Researcher: A lone tryptophan marks the binding site on this target, a thioredoxin family protein from Ferrimonas.

The target sequence is MKAWRYLLAAGLLWLPVLGAAEEAEAPQLLGYEHKNLRSGEVTDLTALKGKPVAMMFFEPDCSWCIKQARLFAGLQEQCQQQFSTVLLGVHGKQIALKRTLFDLGVKLPAYQASKALLHDMGGIPATPIMLITDEQGRYRRYFRGMTEQEQLTPLLCG

The starting minibinder is MPFHWNPRLRRRLRRYTLAFIRYLENGRPPADDRVLREFEGTPWFQILQYDYRRGNFEMIRDFLR

This is the structural model for those sequences.
Amino acid sequence: MKAWRYLLAAGLLWLPVLGAAEEAEAPQLLGYEHKNLRSGEVTDLTALKGKPVAMMFFEPDCSWCIKQARLFAGLQEQCQQQFSTVLLGVHGKQIALKRTLFDLGVKLPAYQASKALLHDMGGIPATPIMLITDEQGRYRRYFRGMTEQEQLTPLLCG
Amino acid sequence: MPFHWNPRLRRRLRRYTLAFIRYLENGRPPADDRVLREFEGTPWFQILQYDYRRGNFEMIRDFLR
């Protein structure tokens, strides 16, 4: 007669697959150091962790970028600062980027995008492009071109 | 037009996105696919994988146009 042997169930040790967390697979976007176009200081963006970040890439003389940045500034006020917006300048020298910031007329944080970020991303092929992070600074969503408030609100003002 | 393309960067990212499609179709990277090897492990490749797993094809479509 076969004796019934209860195998000690390894089920009490159900371990999730290590590194399988969805957020652990998305790249960290806030760790790059950038030169601040207003102060000239070099910092990373990790101080923005704790809430979603809208990273908007702009270039000199981009009228759609100006319109989009103003939309973000207004949306931040409507959403009681539940997200941050940061502007990252590409495809131009600091003086041309600063001229675009002057035309913008809002006081969003603005940086010259670092060579390290641009190298790792393969470049920014259009402006405006928005990369939206989660609260930990990991990639969550992409938009290209002028993007309306109705598309942004569910991600940023949640 | 609500945005401005950079033609050189558009061509680069299109090439990488096509390599990503080959990766999805084959189930593993071909040893001789140099474009996929250059692209694999970049933050863009990680973003495309992340979006694909969630059924978000907006970036993939944008870069293939």
């Amino acid at each position: 007669m076969k004796a019934w042997r209860y195998l000690l169930a390894a089920g009490l040790l159900w371990l999730p697959v290590l590194g399988a967390a969805e957020e652990a697979e998305a790249p960290q976007l806030l760790g790059y150091e950038h030169k601040n176009l207003r102060s000239g200081e070099v910092t990373d963006l990790t101080a923005l962790k704790g809430k979603p970040v809208a990273m908007m890439f702009f270039e000199p003389d981009c009228s759609w970028c100006i319109k989009q940045a103003r939309l973000f500034a207004g949306l931040q006020e409507q959403c009681q600062q539940q997200f941050s917006t940061v502007l990252l300048g590409v495809h131009g020298k600091q003086i041309a980027l600063k001229r675009t910031l002057f035309d913008l007329g809002v006081k969003l944080p603005a940086y010259q995008a670092s060579k390290a970020l641009l190298h790792d991303m393969g470049g920014i092929p259009a402006t405006p492009i928005m990369l939206i992070t989660d609260e930990q600074g990991r990639y969550r969503r992409y938009f290209r071109g002028m993007t309306e408030q109705e598309q942004l609100t569910p991600l940023l003002c949640g | 037009m609500p945005f401005h393309w950079n033609p050189r960067l558009r061509r680069r990212l299109r090439r990488y996105t096509l390599a990503f499609i080959r990766y999805l179709e084959n189930g593993r990277p071909p040893a001789d696919d140099r474009v996929l090897r250059e692209f694999e492990g970049t933050p863009w490749f990680q973003i495309l994988q992340y979006d694909y797993r969630r059924g978000n094809f907006e970036m993939i479509r944008d870069f293939l146009r």

How does it sit?

Modeller: Its opening loop runs from target Trp64 to Pro125, and its helices cover the nearby loops and the strand around target Tyr142. All structures and outcomes here come from prediction, not measurement. Each trial mutates the binder and is compared with the parent sequence, the best design so far.

Researcher: What happens with p.Leu13Asp, p.Tyr50Phe and p.Asp62Tyr?

Modeller: Leu13 rests on target Gly122 and Pro125, Tyr50 on target Ala26, Tyr139 and Arg140, and Asp62 pairs with target Arg144. The predicted effect is strongly negative, with no reliable pose. Burying a charge and losing a salt bridge could both contribute.

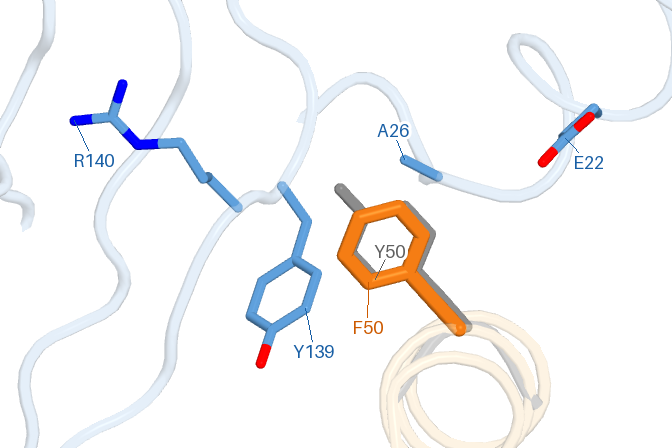
p.Tyr50Phe near target Tyr139 and Arg140, with the old side chain gray, the new one orange and target residues blue. Here and below, any dashes link polar atoms that lie close in one sampled model; the text goes by what most predictions agree on, which may be fewer bonds.

Researcher: And p.Arg10Lys with p.Asp51Val?

Modeller: Arg10 grazes target Pro125, while Asp51 hydrogen-bonds to target Tyr139. The predicted effect is negative. Lysine still grazes the proline and valine touches the tyrosine, but valine cannot make the hydrogen bond, the likelier cost.

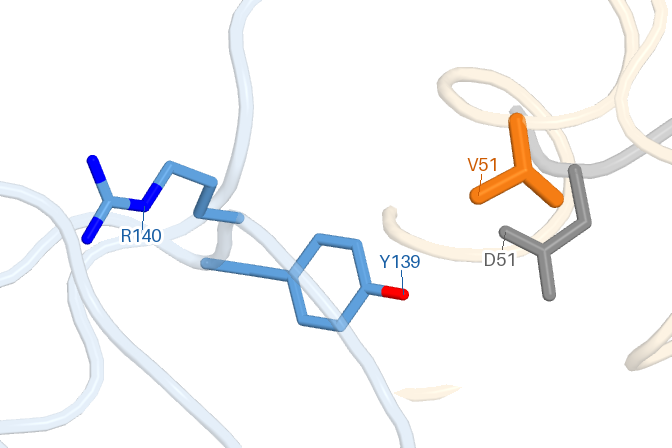
p.Asp51Val beside target Tyr139 and Arg140.

Researcher: What about p.Leu13Met and p.Gln46Arg?

Modeller: Leu13, in the first helix, meets target Gly122 and Pro125; Gln46, in the third, meets target Pro27. Their predicted effect is positive, and both enter the parent sequence. Each keeps its proline contact, and binder Asp62 gains a backbone hydrogen bond with target Arg144. Flexible side chains may let the binder settle better, but neither mutation is isolated.

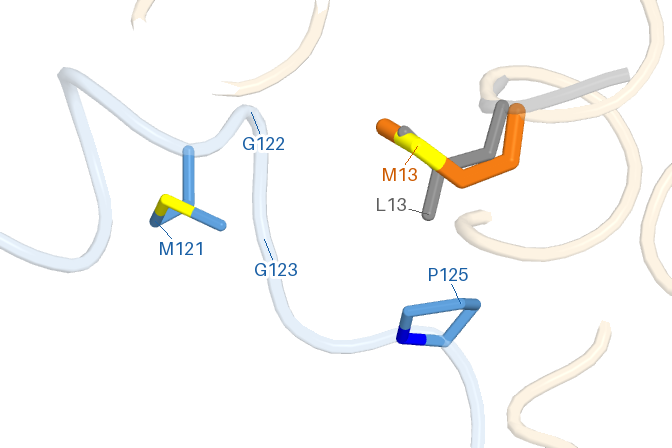
p.Leu13Met near target Gly122 and Pro125, with the old binder laid onto the new pose.

Researcher: How do p.Arg12Tyr and p.Asp62Ile fare?

Modeller: Arg12 hydrogen-bonds to the backbone of target Gly122, and Asp62 engages target Tyr142 and Arg144. The predicted effect is large and negative, leaving no dependable pose. Isoleucine cannot form the salt bridge, and tyrosine probably substitutes poorly for arginine's flexible hydrogen-bond donor.

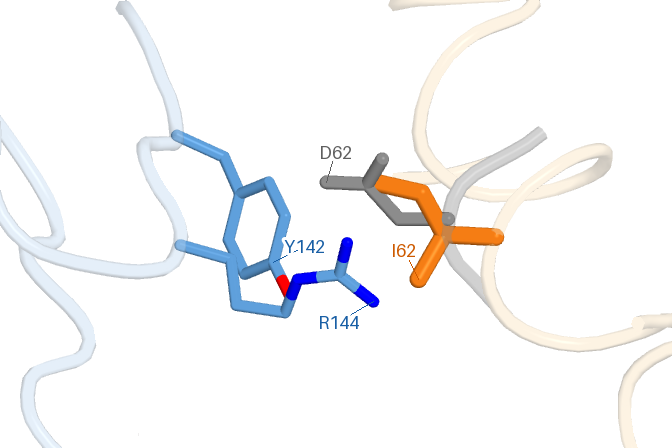
p.Asp62Ile beside target Tyr142 and Arg144.

Researcher: What of p.Met1Tyr and p.Arg65Gln, at the chain ends?

Modeller: Met1 brushes target Arg144, Gly145 and Met146, and Arg65 has no lasting contact. Here the predicted effect is positive, so the parent sequence takes both. Tyr1 only skims target Trp64, while Gln65 hydrogen-bonds to target Arg144. Replacing a positive charge near that arginine with a neutral partner plausibly helps.

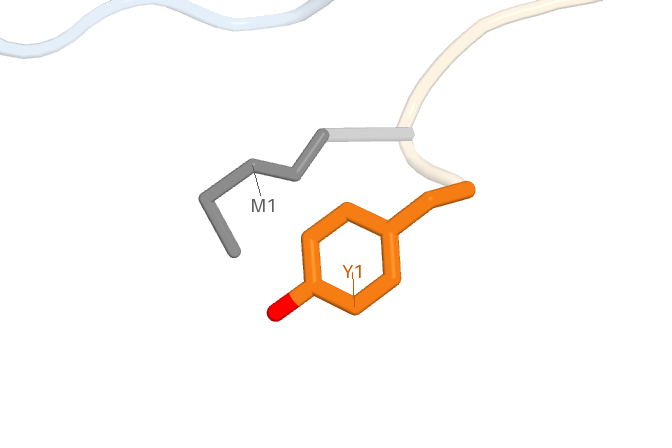
p.Met1Tyr, with the old binder laid onto the new pose and no target residue close enough to draw.

Researcher: And p.Phe3Arg with p.Arg46Pro?

Modeller: Phe3 lies against target Arg144 and Gly145. Arg46 touches target Pro27 and now bonds to the backbone of target Glu25. The predicted effect is sharply negative, and the pose is uncertain. Arginine may be repelled by target Arg144, and proline may distort the third helix.

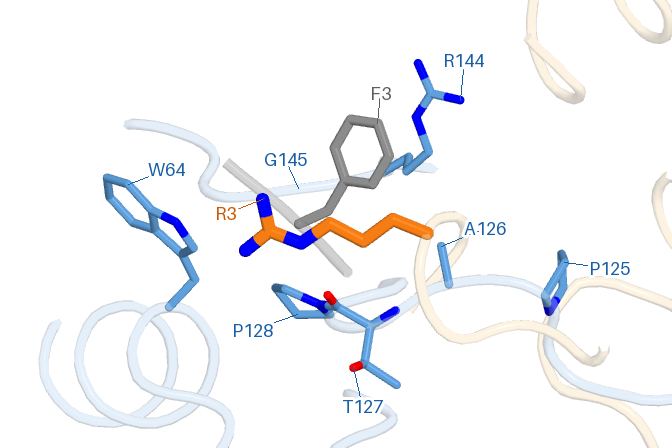
p.Phe3Arg near target Arg144 and Gly145, with the variant laid onto the earlier pose.

Researcher: What follows from p.Phe3Met, p.Glu25Pro and p.Phe57Val?

Modeller: Phe3 covers target Arg144 and Gly145; binder Glu25 and Phe57 have no steady target contact. Together they have a negative predicted effect. Met3 keeps those neighbours and adds target Ala126, but binder Arg46 and Gln65 lose their hydrogen bonds. The missing ring may matter, or the other mutations may unsettle the binder's helices.

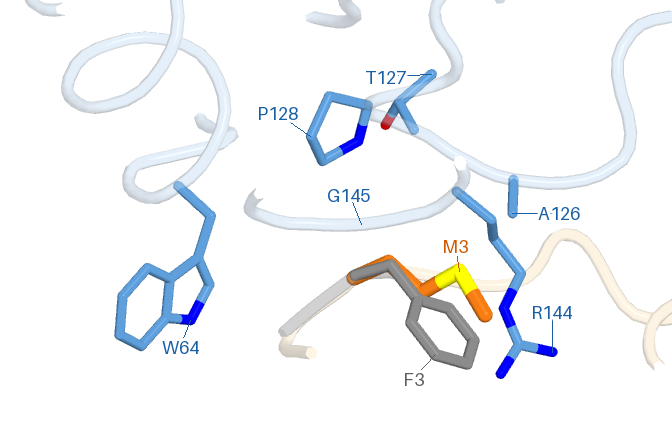
p.Phe3Met near target Ala126, Arg144 and Gly145.

Researcher: How about p.Arg12Leu and p.Met13Ile?

Modeller: Arg12 bonds to target Gly122, and Met13 lies along target Gly122, Gly123 and Pro125. The predicted effect is heavily negative, with no trustworthy pose. Leucine's side chain offers no hydrogen bond, and branched isoleucine may fit this loop poorly.

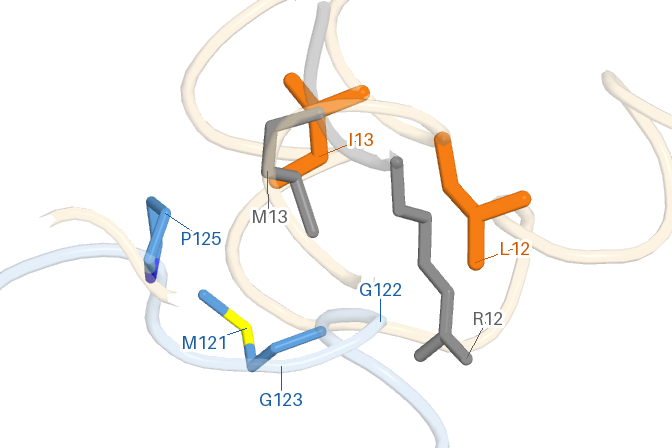
p.Arg12Leu and p.Met13Ile near target Gly122 and Pro125, with the variant laid onto the earlier pose.

Researcher: And p.Leu9Arg with p.Ile47Val?

Modeller: Leu9 contacts target His91, Gly123 and Pro125, and Ile47 contacts target Pro27 and Tyr139. The predicted effect is strongly negative. Val47 keeps its partners, and Arg9 gains a salt bridge with target Glu59 and a hydrogen bond to target His91. However, Arg9 leaves the proline, and binder Pro2 and His4 lose their backbone bonds to target Met146 and Thr127. The new polar contacts seem to come at the opening loop's expense.

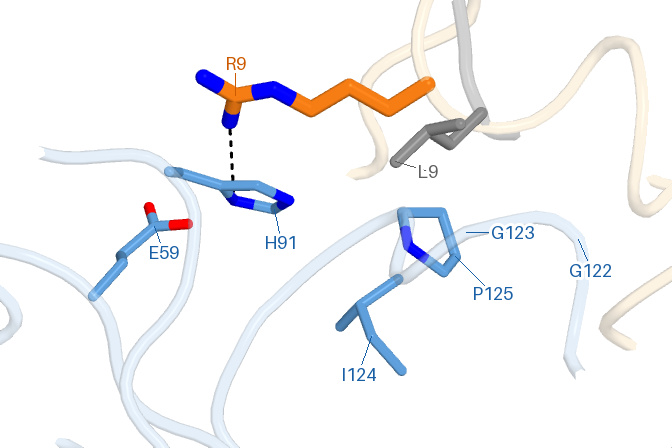
p.Leu9Arg near target Glu59, His91 and Pro125.

Researcher: What do p.Pro2Lys and p.Gln49Lys do?

Modeller: Pro2 touches target Trp64, Gly145 and Met146, bonding to the methionine's backbone; Gln49 has no steady partner. The predicted effect is neutral, so neither is kept. Lys2 retains the tryptophan and methionine contacts, and Lys49 finds none. A bond made by the backbone can evidently survive a change of side chain.

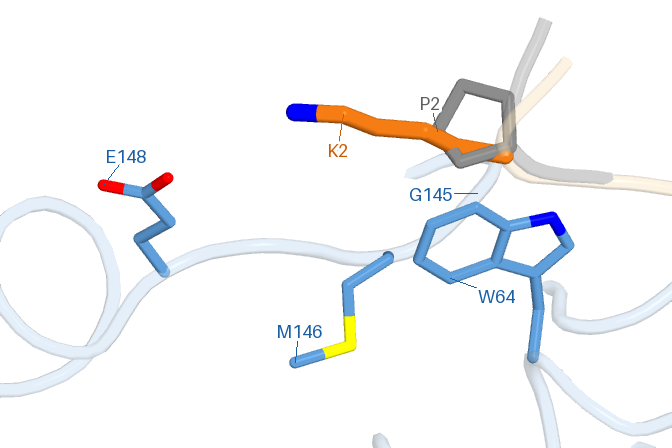
p.Pro2Lys beside target Trp64 and Met146.

Researcher: And p.Tyr50Pro with p.Glu58Gln?

Modeller: Tyr50 leans on target Ala26, Tyr139 and Arg140, and Glu58 forms a salt bridge with target Arg141. A large negative effect is predicted, without a reliable pose. Proline probably disrupts the helix, though the charge pair is removed too.

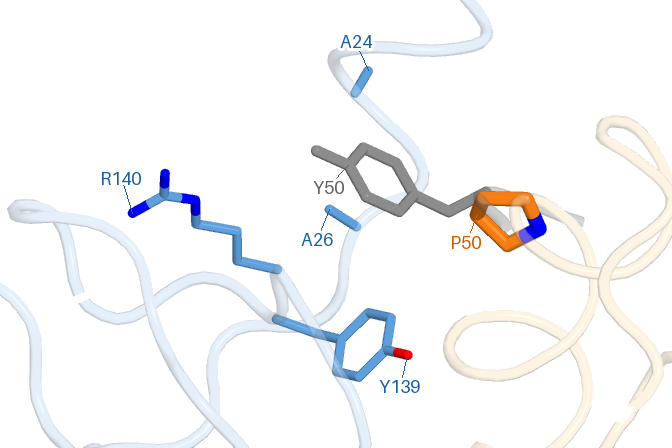
p.Tyr50Pro near target Ala26, Tyr139 and Arg140.

Researcher: What about p.Arg46Lys and p.Asp51Ala?

Modeller: Arg46 hydrogen-bonds to the backbone of target Glu25, and Asp51 to target Tyr139. The predicted effect is negative. Lys46 keeps only its contact with target Pro27, and Ala51 loses touch with the target. Either missing hydrogen bond could be responsible.

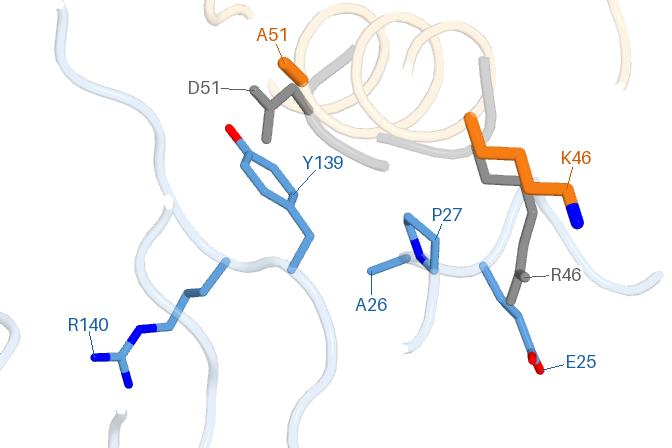
p.Arg46Lys and p.Asp51Ala near target Glu25, Pro27 and Tyr139.

Researcher: How do p.Arg12Leu, p.Asn56Leu and p.Phe63Trp turn out?

Modeller: Arg12 bonds to target Gly122, Asn56 grazes target Arg141, and Phe63 sits against target Pro125 and Tyr142. Their predicted effect is strongly negative, with no convincing pose. Arginine's hydrogen bond is again removed, and tryptophan may be too bulky for the phenylalanine's space.

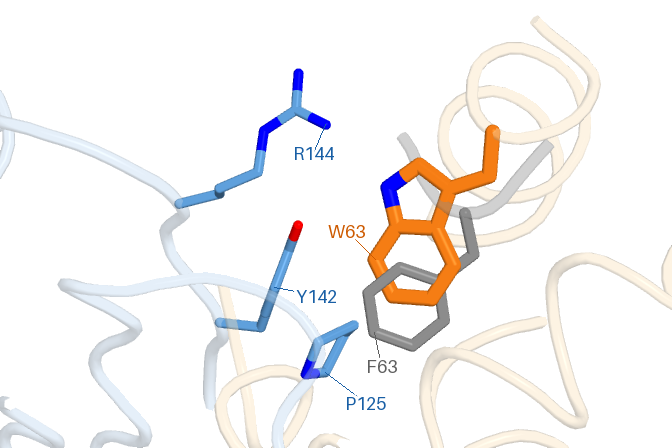
p.Phe63Trp near target Pro125 and Tyr142, with the variant laid onto the earlier pose.

Researcher: And p.Phe3Tyr, p.Asp51Pro and p.Phe63Tyr?

Modeller: Phe3 meets target Arg144 and Gly145, Asp51 bonds to target Tyr139, and Phe63 meets target Pro125 and Tyr142. The predicted effect is sharply negative, and no pose is dependable. Proline is a natural suspect, removing a hydrogen bond and straining a helix, but the added hydroxyls may also fit badly.

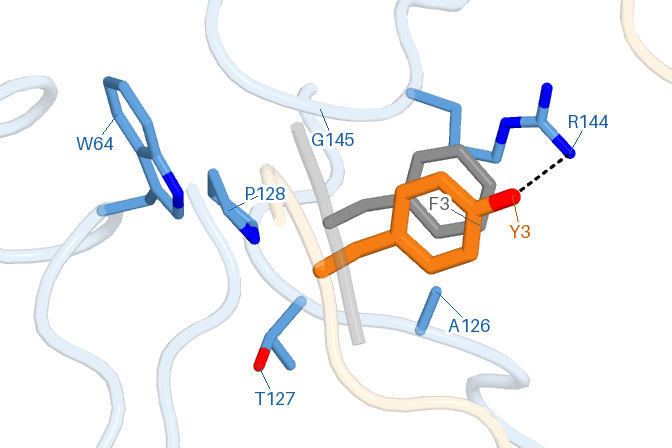
p.Phe3Tyr near target Arg144 and Gly145.

Researcher: What happens with p.Arg12Ile and p.Ile47Gln?

Modeller: Arg12 holds the backbone of target Gly122, and Ile47 rests on target Pro27 and Tyr139. The predicted effect is large and negative, leaving the pose uncertain. The pair puts a hydrocarbon where a hydrogen bond was and an amide on a greasy patch; either mismatch could explain it.

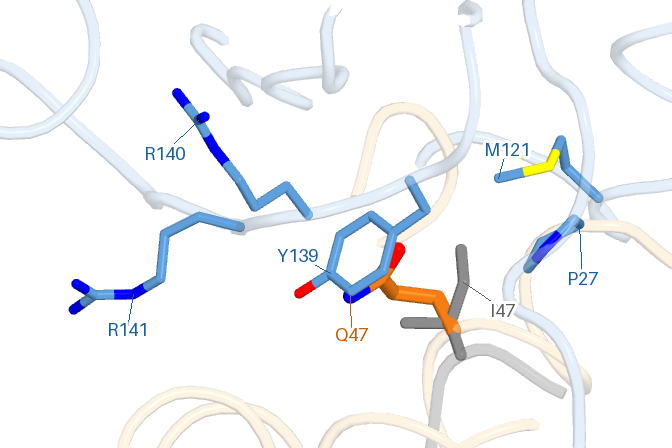
p.Ile47Gln near target Pro27 and Tyr139, with the variant laid onto the earlier pose.

Researcher: What about p.Tyr1Gly, p.Pro2Lys and p.Ile47Phe?

Modeller: Tyr1 skims target Trp64, Pro2 lies by target Trp64 and Met146, and Ile47 touches target Pro27 and Tyr139. The predicted effect is positive, and all three join the parent sequence. Gly1 has no steady contact and Lys2 keeps the backbone bond. Phe47 additionally reaches target Leu29, Met121 and Leu131, while binder Trp44 gains target Pro125 and Ile129. Fuller hydrophobic packing is the likeliest explanation, although no variant tests the phenylalanine alone.

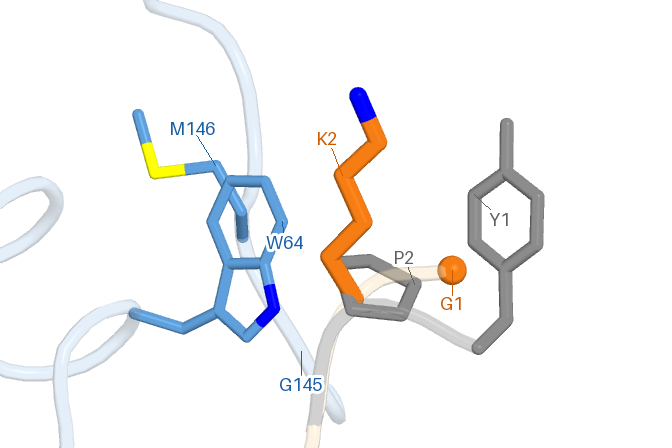
p.Pro2Lys and p.Tyr1Gly near target Trp64 and Met146.

Researcher: And p.Tyr50Arg with p.Glu58Gln?

Modeller: Tyr50 contacts target Ala26, Tyr139 and Arg140, and Glu58 pairs with target Arg141. The predicted effect is neutral, and the parent sequence stays. Gln58 loses its partner, while Arg50 forms a salt bridge with target Glu23 and bonds to the backbone of target Tyr139. The gains may offset the loss, or the original salt bridge may matter little.

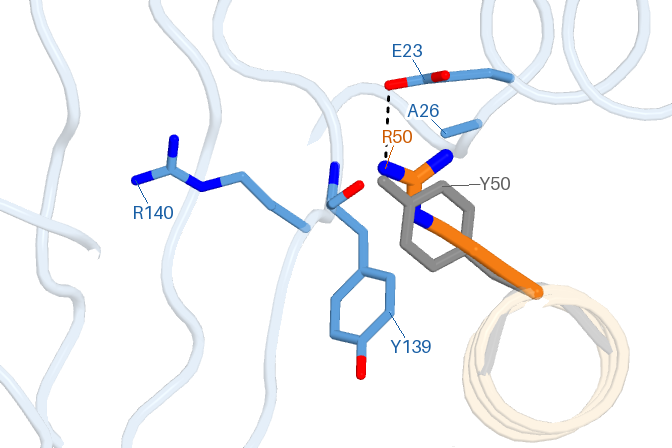
p.Tyr50Arg near target Glu23 and Tyr139.

Researcher: How do p.Phe3Gln, p.Arg10Lys and p.Asp51Tyr fare?

Modeller: Phe3 covers target Arg144 and Gly145, Arg10 brushes target Pro125, and Asp51 bonds to target Tyr139. The predicted effect is strongly negative. Gln3 hydrogen-bonds to target Arg144, Lys10 still brushes the proline, and Tyr51 switches to target Tyr142, while binder Phe47 loses target Met121. The new bonds apparently cannot make up for the disturbed packing.

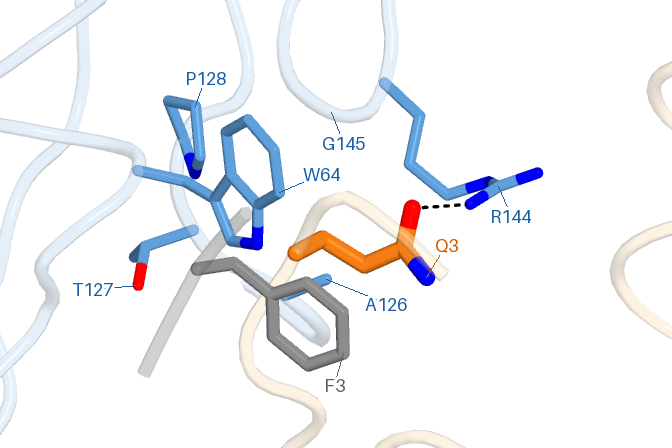
p.Phe3Gln near target Ala126 and Arg144.

Researcher: Which design comes out best?

Modeller: The parent sequence carrying p.Met1Gly, p.Pro2Lys, p.Leu13Met, p.Gln46Arg, p.Ile47Phe and p.Arg65Gln. Its predicted improvement over the start is large, and its modelled interface is confident.

Its sequence is GKFHWNPRLRRRMRRYTLAFIRYLENGRPPADDRVLREFEGTPWFRFLQYDYRRGNFEMIRDFLQ

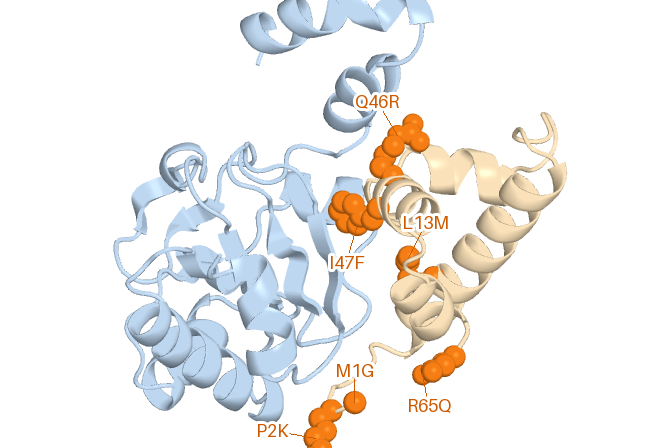
The final complex, with the target pale blue, the binder pale orange and side chains that differ from the start as orange spheres.

Researcher: What does this target want from a binder?

Modeller: The predictions favor an opening loop whose backbone, at binder positions 2, 4 and 6, bonds to target Met146, Thr127 and Pro125, with Phe3 against target Arg144. They favor nonpolar side chains around target Pro125, supplied by binder Trp5, Leu9, Met13, Trp44 and Phe63, and a large hydrophobic ring at binder position 47 for the patch around target Leu29, Met121 and Leu131.

The favored polar partners are binder Arg12 for the backbone of target Gly122, Asp51 for target Tyr139, and Asp62 with a neutral Gln65 for target Arg144. Binder position 2 accepts proline or lysine, and position 50 tyrosine or arginine.

The predictions disfavor prolines in the binder's helices, charges at its positions 9 and 13, and new polar contacts that displace the opening loop. Every replacement of Phe3, Arg12, Asp51, Asp62 or Phe63 accompanies a negative predicted effect, but always alongside other mutations, so their individual importance remains an inference.